Designing a minibinder for a Cullin-1-like protein

The target is a Cullin-1-like protein from Panicoideae, with this sequence: MDRGDSRVVELEEGWRFLAAGVAKIRRTVEADGEFPLSGVELLELYTTVFDMCTQKPPQDYSGDLYERYKEGTDNYVKSTVFNEIKSTVTATVIGMITQLFSCYGAAQIDDEREGKSIDRDLLNNVLDIFFQTGDGNLDIYRDDFEQTFFNATTNYYSRKAQTLNKECSDHDYMLKVEECLQKEKERVAHYLHSSTEPQLMEAVRSALTTRHAELKTEA

The starting design is a 68-residue minibinder: MKELREEFIFILQLFILFFKKSPISSDKVEELKKIFKKYFESGDDSEENFFKFLYKIAKVFIEIKKEN

Predicted structure:
Amino acid sequence: MDRGDSRVVELEEGWRFLAAGVAKIRRTVEADGEFPLSGVELLELYTTVFDMCTQKPPQDYSGDLYERYKEGTDNYVKSTVFNEIKSTVTATVIGMITQLFSCYGAAQIDDEREGKSIDRDLLNNVLDIFFQTGDGNLDIYRDDFEQTFFNATTNYYSRKAQTLNKECSDHDYMLKVEECLQKEKERVAHYLHSSTEPQLMEAVRSALTTRHAELKTEA
Amino acid sequence: MKELREEFIFILQLFILFFKKSPISSDKVEELKKIFKKYFESGDDSEENFFKFLYKIAKVFIEIKKEN
């Protein structure tokens, strides 16, 4: 059995690392420079503080760190470091959630295409987060959701084309293509942004048309 | 997916614990704690309930972002 022993960050070693980061920030702030730490560096400082504050007694250093931080840092530097950590944590959490939402949304829509019942209200809420995160503009919705959605859509309809070619004459196939397009328009009206419709229609028609042509030439 | 959900929740709890030590976001921390409490007390570990939980968390963090 792996005992799961954690490495212990000792007070003086951990504080030396933290103090070096704080000193770097102070020098740059006093010189009216830009914030000097990368997101990775800031995460390392955060992780060190967290480890030192959550270790088992007597190596829970939360009180010791607070006293040293209070002694060595003026209010302006404290506020600056806190705001950068707050911004980084917030962006990281939102990014992790929207990545999960992108996959969830694409999967739910594929389930609905298969005839399964889905919670459209939840789907609406999930997709709306992309607009709220983007402050009302479309960039995050387009970059983080639509790319995943169009890939899933193309994959779904490429597979559907195989089934339809086995079951339909060329005439019936074209009727099914129009039926699929109409169903996708209905989905846009219920839970997608209206700007998604032109590219969605093209993706569906292209996937079904390209695959149909390929299957006819493979005989 | 259970393993990914468990790891994400652990990381999110770490971030919220960090905010708990900050005086600037105390009302948001209390809101997050209520959302976590309701999720875990429900005993509902379905994917649907997990994404409802994530939606509520996302709304709070978007509000935190707007405070800057």

The site is a mostly helical surface. The binder's first helix lies against target residues including Tyr46, Val89 and Met96, and its third against Ile97, Leu100, Phe101 and Ile129. Nothing here is measured in a lab: every structure and every effect is a computed prediction. Each candidate makes several changes to the parent, the best binder so far, and is compared with it.

What happens when the starting design takes Leu4Tyr, Ala58Gly and Asn68Gln?

Prediction: The candidate underperforms badly in silico and is dropped. It cannot be placed reliably on the target, so only the old contacts offer clues. In the first helix, Leu4 rests on target Leu100; in the third, Ala58 meets target Ile97 and Ile129. Glycine removes that small nonpolar contact and tends to loosen helices, while tyrosine needs more room than leucine. Either could contribute.

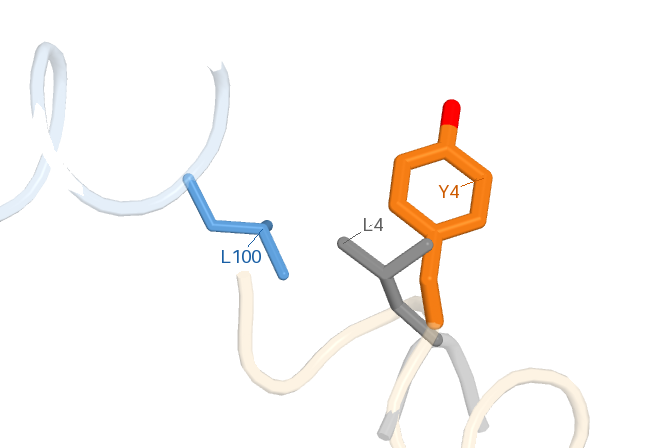
Leu4Tyr near target Leu100, with the candidate laid onto the parent's pose and the old side chain gray, the new orange and target residues blue. Dashes in these pictures mark polar contacts in a single prediction; a bond that most other predictions lack is treated as absent in the text.

How do Lys21Ser, Tyr55Thr and Ile62Leu fare?

Prediction: Together they are predicted to weaken binding, and the parent stays. In the third helix, Tyr55 lies against target Asn125 and Ile129. Threonine keeps Asn125 and meets Phe101 and Val126, but loses Ile129, so the missing ring may matter. Leu62 retains isoleucine's partners and adds target Thr133, while position 21 has little contact to lose.

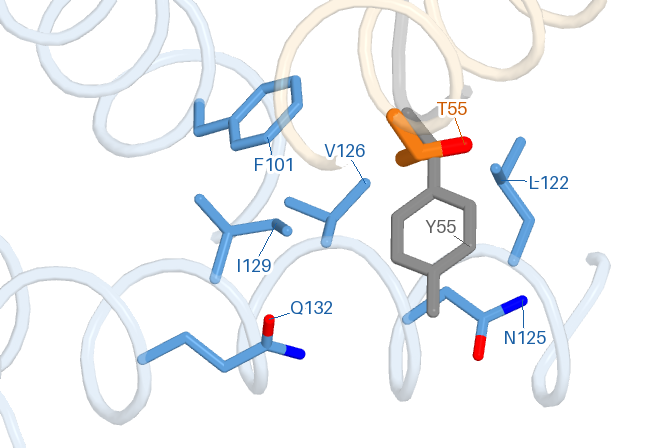
Tyr55Thr among target Phe101, Asn125, Val126 and Ile129.

What about Phe15Ala, Lys20Asp and Ser22Leu?

Prediction: This candidate outperforms the parent in silico and replaces it. Shrinking Phe15 in the first helix gives up a hydrogen bond involving the backbone with target Tyr46 and leaves only a graze of Val89 and Val93. Position 20 makes no lasting contact either way. In the following loop, leucine offers target Phe82 more nonpolar surface than serine does. That might help, as might a resettling of the helix, whose Leu14 and Leu17 leave target Phe50, but no single change can be credited.

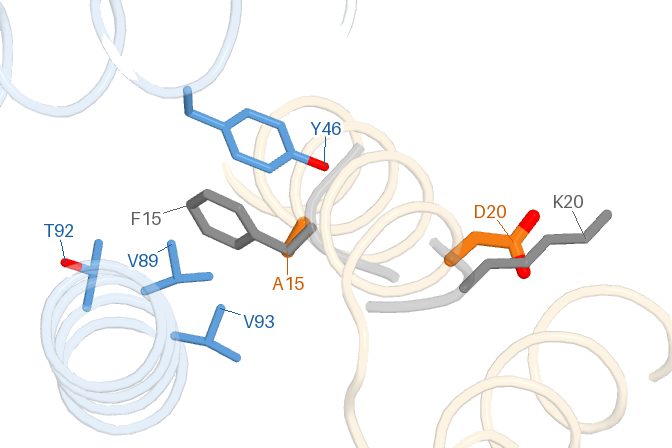
Phe15Ala and Lys20Asp, with target Tyr46, Val89, Thr92 and Val93.

What do Phe61Met, Lys65Arg and Glu67Met do to this new parent?

Prediction: They are predicted to boost binding, and all are carried forward. Within the third helix, flexible Met61 covers the same target residues as phenylalanine: Thr90, Val93 and Ile94. Arg65 keeps lysine's contact with target Ile94 and its hydrogen bond to the Thr133 backbone, adding packing on Thr90 and Thr133 and a salt bridge to Asp135. Arginine's reach and broad charged tip plausibly suit this polar edge. Met67 has no stable partner, while binder Ile11 and Leu14 gain target Leu43 and Thr47, respectively.

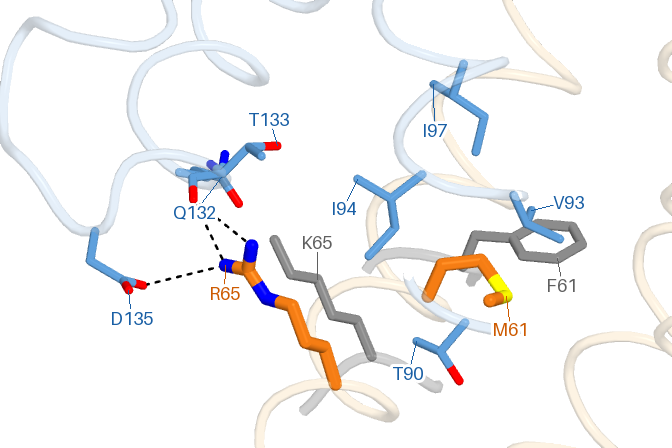
Lys65Arg and Phe61Met beside target Thr90, Val93, Ile94, Thr133 and Asp135.

Where do Phe19Leu, Glu48Lys and Ile62Leu lead?

Prediction: The set is predicted to be tolerated, with no clear gain, so the parent is kept. In the third helix, Lys48 turns a like-charge pairing with target Asp119 into a salt bridge. Leu19 holds target Val89 and adds Lys86, and Leu62 trades target Ile129 for Ile94 and Thr133. However, binder Arg65 slips off target Thr90 and Ile94. Gains and losses may cancel, or an exposed salt bridge may simply be worth little.

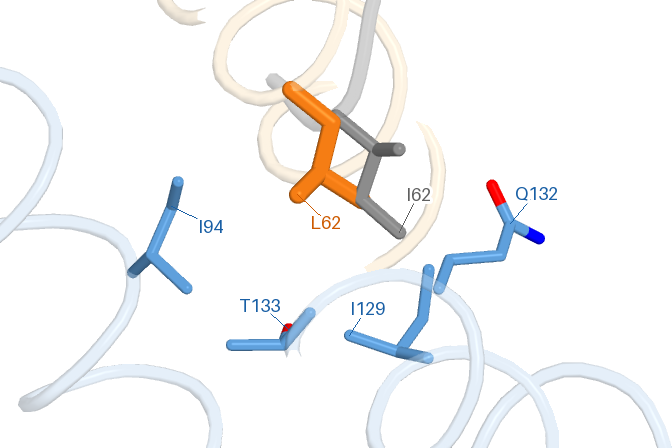
Ile62Leu with target Ile94, Ile129, Gln132 and Thr133.

What follows from Glu7Lys, Asp45Val and Phe51Met?

Prediction: Binding is predicted to diminish, and the changes are discarded. Phe51, in the third helix, sits against target Leu100, Phe101 and Tyr104. Methionine picks up Leu122 but releases Leu100, and it lacks a flat ring to set against the aromatic neighbors. Lys7 also loses glutamate's contact with target Met96. Loop position 45 stays clear of the target.

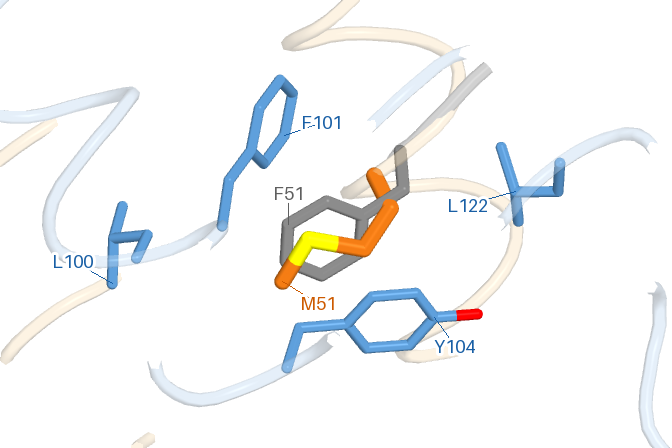
Phe51Met among target Leu100, Phe101, Tyr104 and Leu122.

How does the parent respond to Ala15Pro, Ile24Ala and Leu54Arg?

Prediction: The combination is predicted to be severely damaging and is rejected. No dependable bound arrangement emerges. The parent's Leu54, in the third helix, nestles against target Ile97, Leu100 and Phe101, where an arginine would probably find nothing to offset its charge. Proline at 15 could also disrupt the first helix, because it cannot donate a backbone hydrogen bond. Ile24 has no regular target partner.

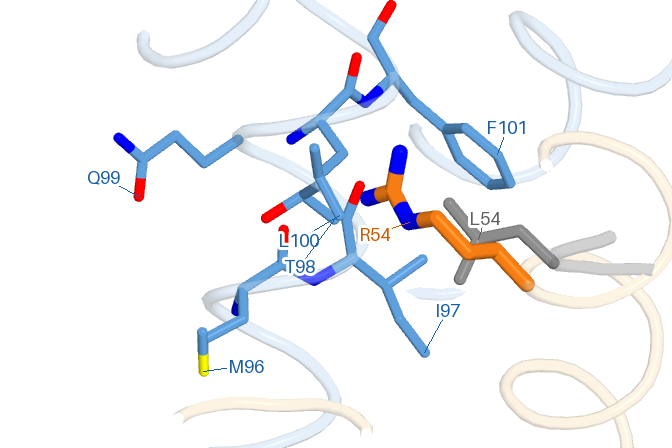
Leu54Arg near target Ile97, Leu100 and Phe101, with the candidate overlaid on the parent's pose.

What is the effect of Phe51Leu, Leu54Phe and Tyr55Arg?

Prediction: This candidate falls far behind the parent in silico and is set aside. Its position on the target is uncertain. The changes rework one stretch of the third helix, which normally covers target Ile97, Leu100, Phe101, Tyr104 and Ile129. Swapping leucine and phenylalanine preserves oiliness but moves the bulk, suggesting that shape matters too, although replacing the Tyr55 ring with a charge could also be responsible.

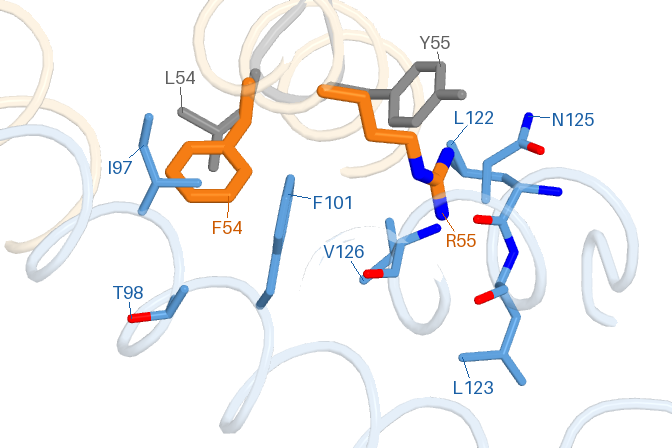
Leu54Phe and Tyr55Arg near target Ile97, Phe101, Asn125 and Val126, superimposed on the parent's pose.

What comes of Phe10Glu, Phe19Ala and Met61Phe?

Prediction: The candidate underperforms in silico, leaving the parent in place. Alanine at 19, in the first helix, no longer reaches target Val89, and position 10 remains off the interface. Restoring Phe61 keeps target Thr90, Val93 and Ile94, but binder Arg65 loses Ile94. Both the shortened side chain and the stiffer ring are possible costs.

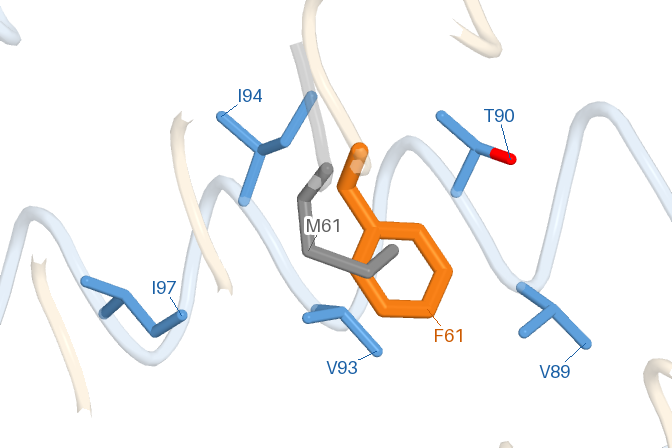
Met61Phe against target Thr90, Val93 and Ile94.

How do Leu14Trp, Glu47Leu and Ala58Met compare with the parent?

Prediction: They are predicted to weaken binding and are not adopted. Met58 keeps alanine's target partners, Ile97, Phe101 and Ile129, and adds Ile94 and Thr98. Trp14 exchanges target Thr47 for Tyr46 and Val89, while Leu47 loses target Tyr104. Binder Phe8, Ile11 and Phe50 also shed contacts, so the added bulk may be nudging the helices out of place. Touching more at one position need not improve the whole fit.

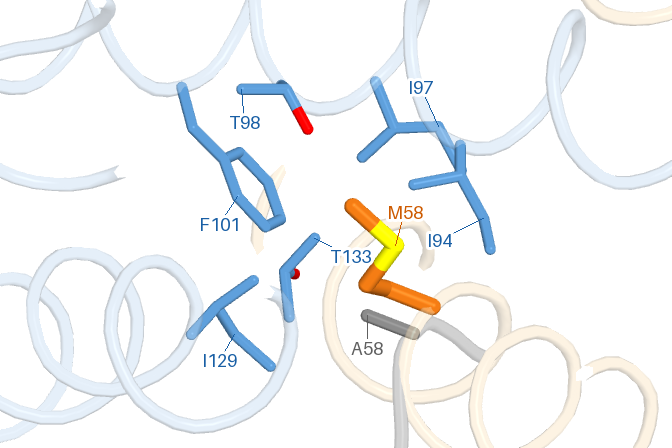
Ala58Met among target Ile94, Ile97, Thr98, Phe101 and Ile129.

What do Phe19Val, Leu54Ala and Asn68Gln bring?

Prediction: The result in silico is poorer than the parent, which stands. At the binder's tail, Gln68 keeps target Lys86, adds Ser87 and forms a hydrogen bond to Thr90. Yet Ala54 retains only target Phe101, giving up Ile97 and Leu100, and Val19 loses target Val89. The lost nonpolar packing probably outweighs a polar gain at the edge.

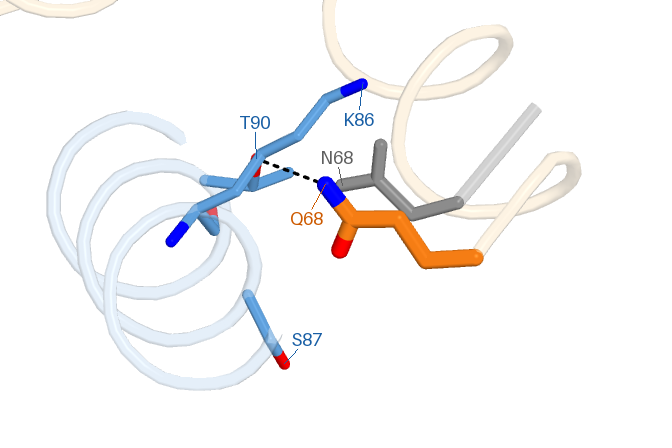
Asn68Gln beside target Lys86, Ser87 and Thr90.

What happens with Phe18Trp, Ile24Leu and Lys52Thr?

Prediction: These changes are predicted to diminish binding and go no further. Phe18, in the first helix, fits among target Tyr46, Ile85 and Val89. Tryptophan holds only Ile85, as though its larger ring cannot settle in the same space. In the third helix, Thr52 merely brushes target Leu122, which the longer lysine rests on. Leu24 just skims target Lys86.

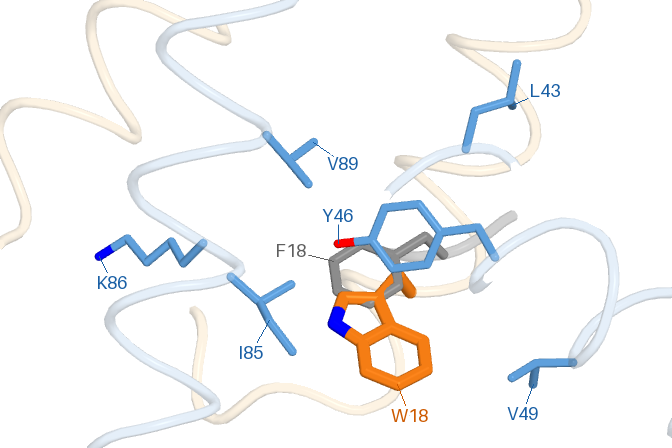
Phe18Trp with target Tyr46, Ile85 and Val89.

What is the outcome of Phe8His, Phe10Leu and Phe51His?

Prediction: Binding is predicted to weaken sharply, so the parent remains. The complex is too uncertain for new contacts to be read. In the parent's first helix, Phe8 covers target Val93, Met96, Ile97 and Leu100, and Phe51 approaches Leu100 from the third helix. Histidine keeps a ring but brings polar nitrogens, likely a poor match for this oily surface. Phe10 has no lasting target contact.

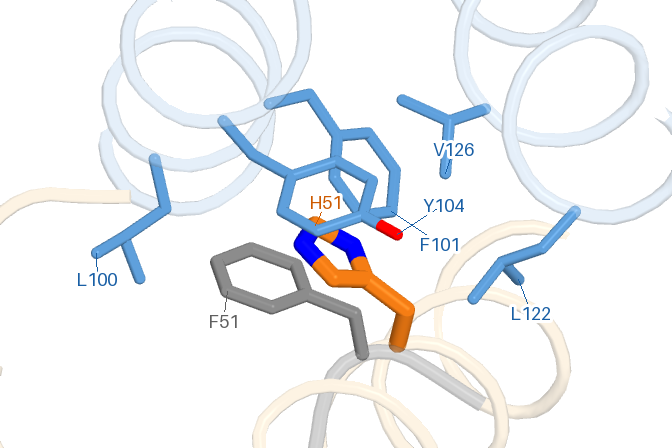
Phe51His near target Leu100, Phe101 and Tyr104, with the candidate placed on the parent's pose.

How about Phe8Met, Leu54Phe and Ile62Phe?

Prediction: The trio is predicted to be highly damaging and is discarded. No trustworthy placement is found, although every new side chain is nonpolar. Methionine removes the ring beside target Met96, while phenylalanines enlarge the residues facing target Ile97 and Ile129. Both candidates carrying Leu54Phe fare very poorly, which suggests crowding there without proving it.

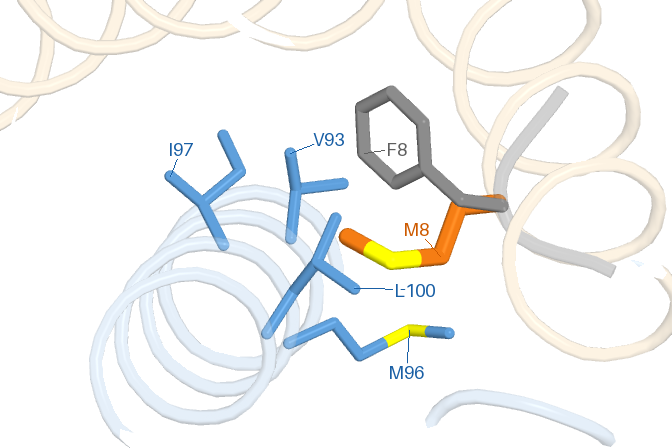
Phe8Met with target Val93, Met96, Ile97 and Leu100.

Where do Lys21Leu, Leu22Tyr and Met61Ile leave the design?

Prediction: It underperforms in silico, and the parent is retained. Leu21 gains target Cys53, and Tyr22 adds target Tyr69 to Phe82. Ile61 has the same partners as methionine, but nearby Arg65 loses its salt bridge to target Asp135. Branched isoleucine may disturb that corner, though the contacts do not establish a cause.

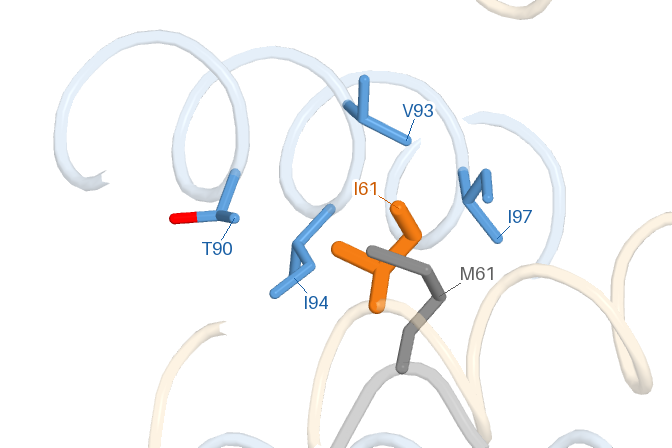
Met61Ile against target Thr90, Val93 and Ile94.

What results from Leu4Gln, Phe51Trp and Ala58Arg?

Prediction: The candidate is predicted to weaken binding greatly and is rejected. Polar Gln4 nearly loses target Leu100, while Trp51 keeps phenylalanine's partners. Arg58 forms a hydrogen bond to target Thr133 but leaves Phe101, and it puts a long charged side chain beside Ile97 and Ile129. Binder Ile11, Leu14 and Glu47 lose contacts too, consistent with a shifted fit.

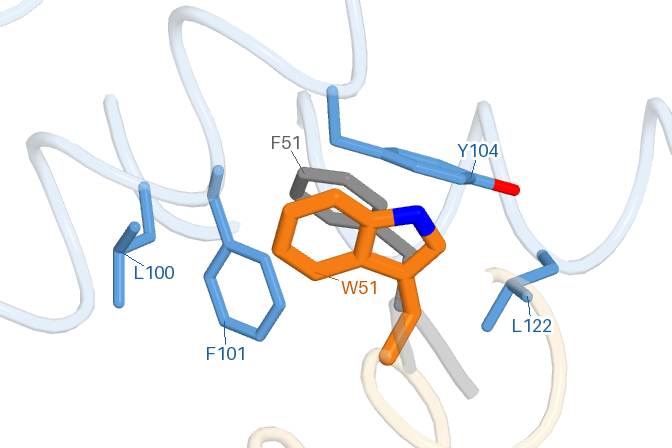
Phe51Trp among target Leu100, Phe101, Tyr104 and Leu122.

The best design overall carries Phe15Ala, Lys20Asp, Ser22Leu, Phe61Met, Lys65Arg and Glu67Met. It far outperforms the start in silico, and its interface is predicted with confidence.

Its sequence is: MKELREEFIFILQLAILFFDKLPISSDKVEELKKIFKKYFESGDDSEENFFKFLYKIAKVMIEIRKMN

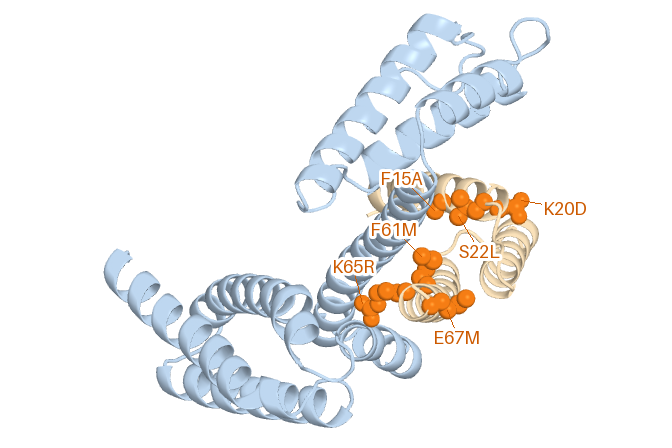
The whole final complex, with the target pale blue, the binder pale orange and side chains that differ from the start as orange spheres.

What does this target want from a binder? Since changes always come in groups, preferences at single positions are inferences. The predictions favor a closely fitted nonpolar core over target Met96, Ile97, Leu100, Phe101 and Ile129. On the binder, that means phenylalanine at 8 and 51, leucine at 4 and 54, tyrosine at 55 and a small alanine at 58.

Around that core, they favor binder Phe18 against target Tyr46 and Ile85, a side chain at 19 long enough to reach target Val89, and Leu22 on target Phe82, with alanine sufficient at 15. Flexible Met61 appears to suit target Val93 and Ile94, and Arg65 the polar edge at target Thr133 and Asp135.

The predictions argue against charged or polar groups in the core, glycine or proline in the contacting helices, shrinking Leu54, and extra bulk at 18, 54 or 58. New hydrogen bonds at the margins do not appear to make up for lost packing at the center.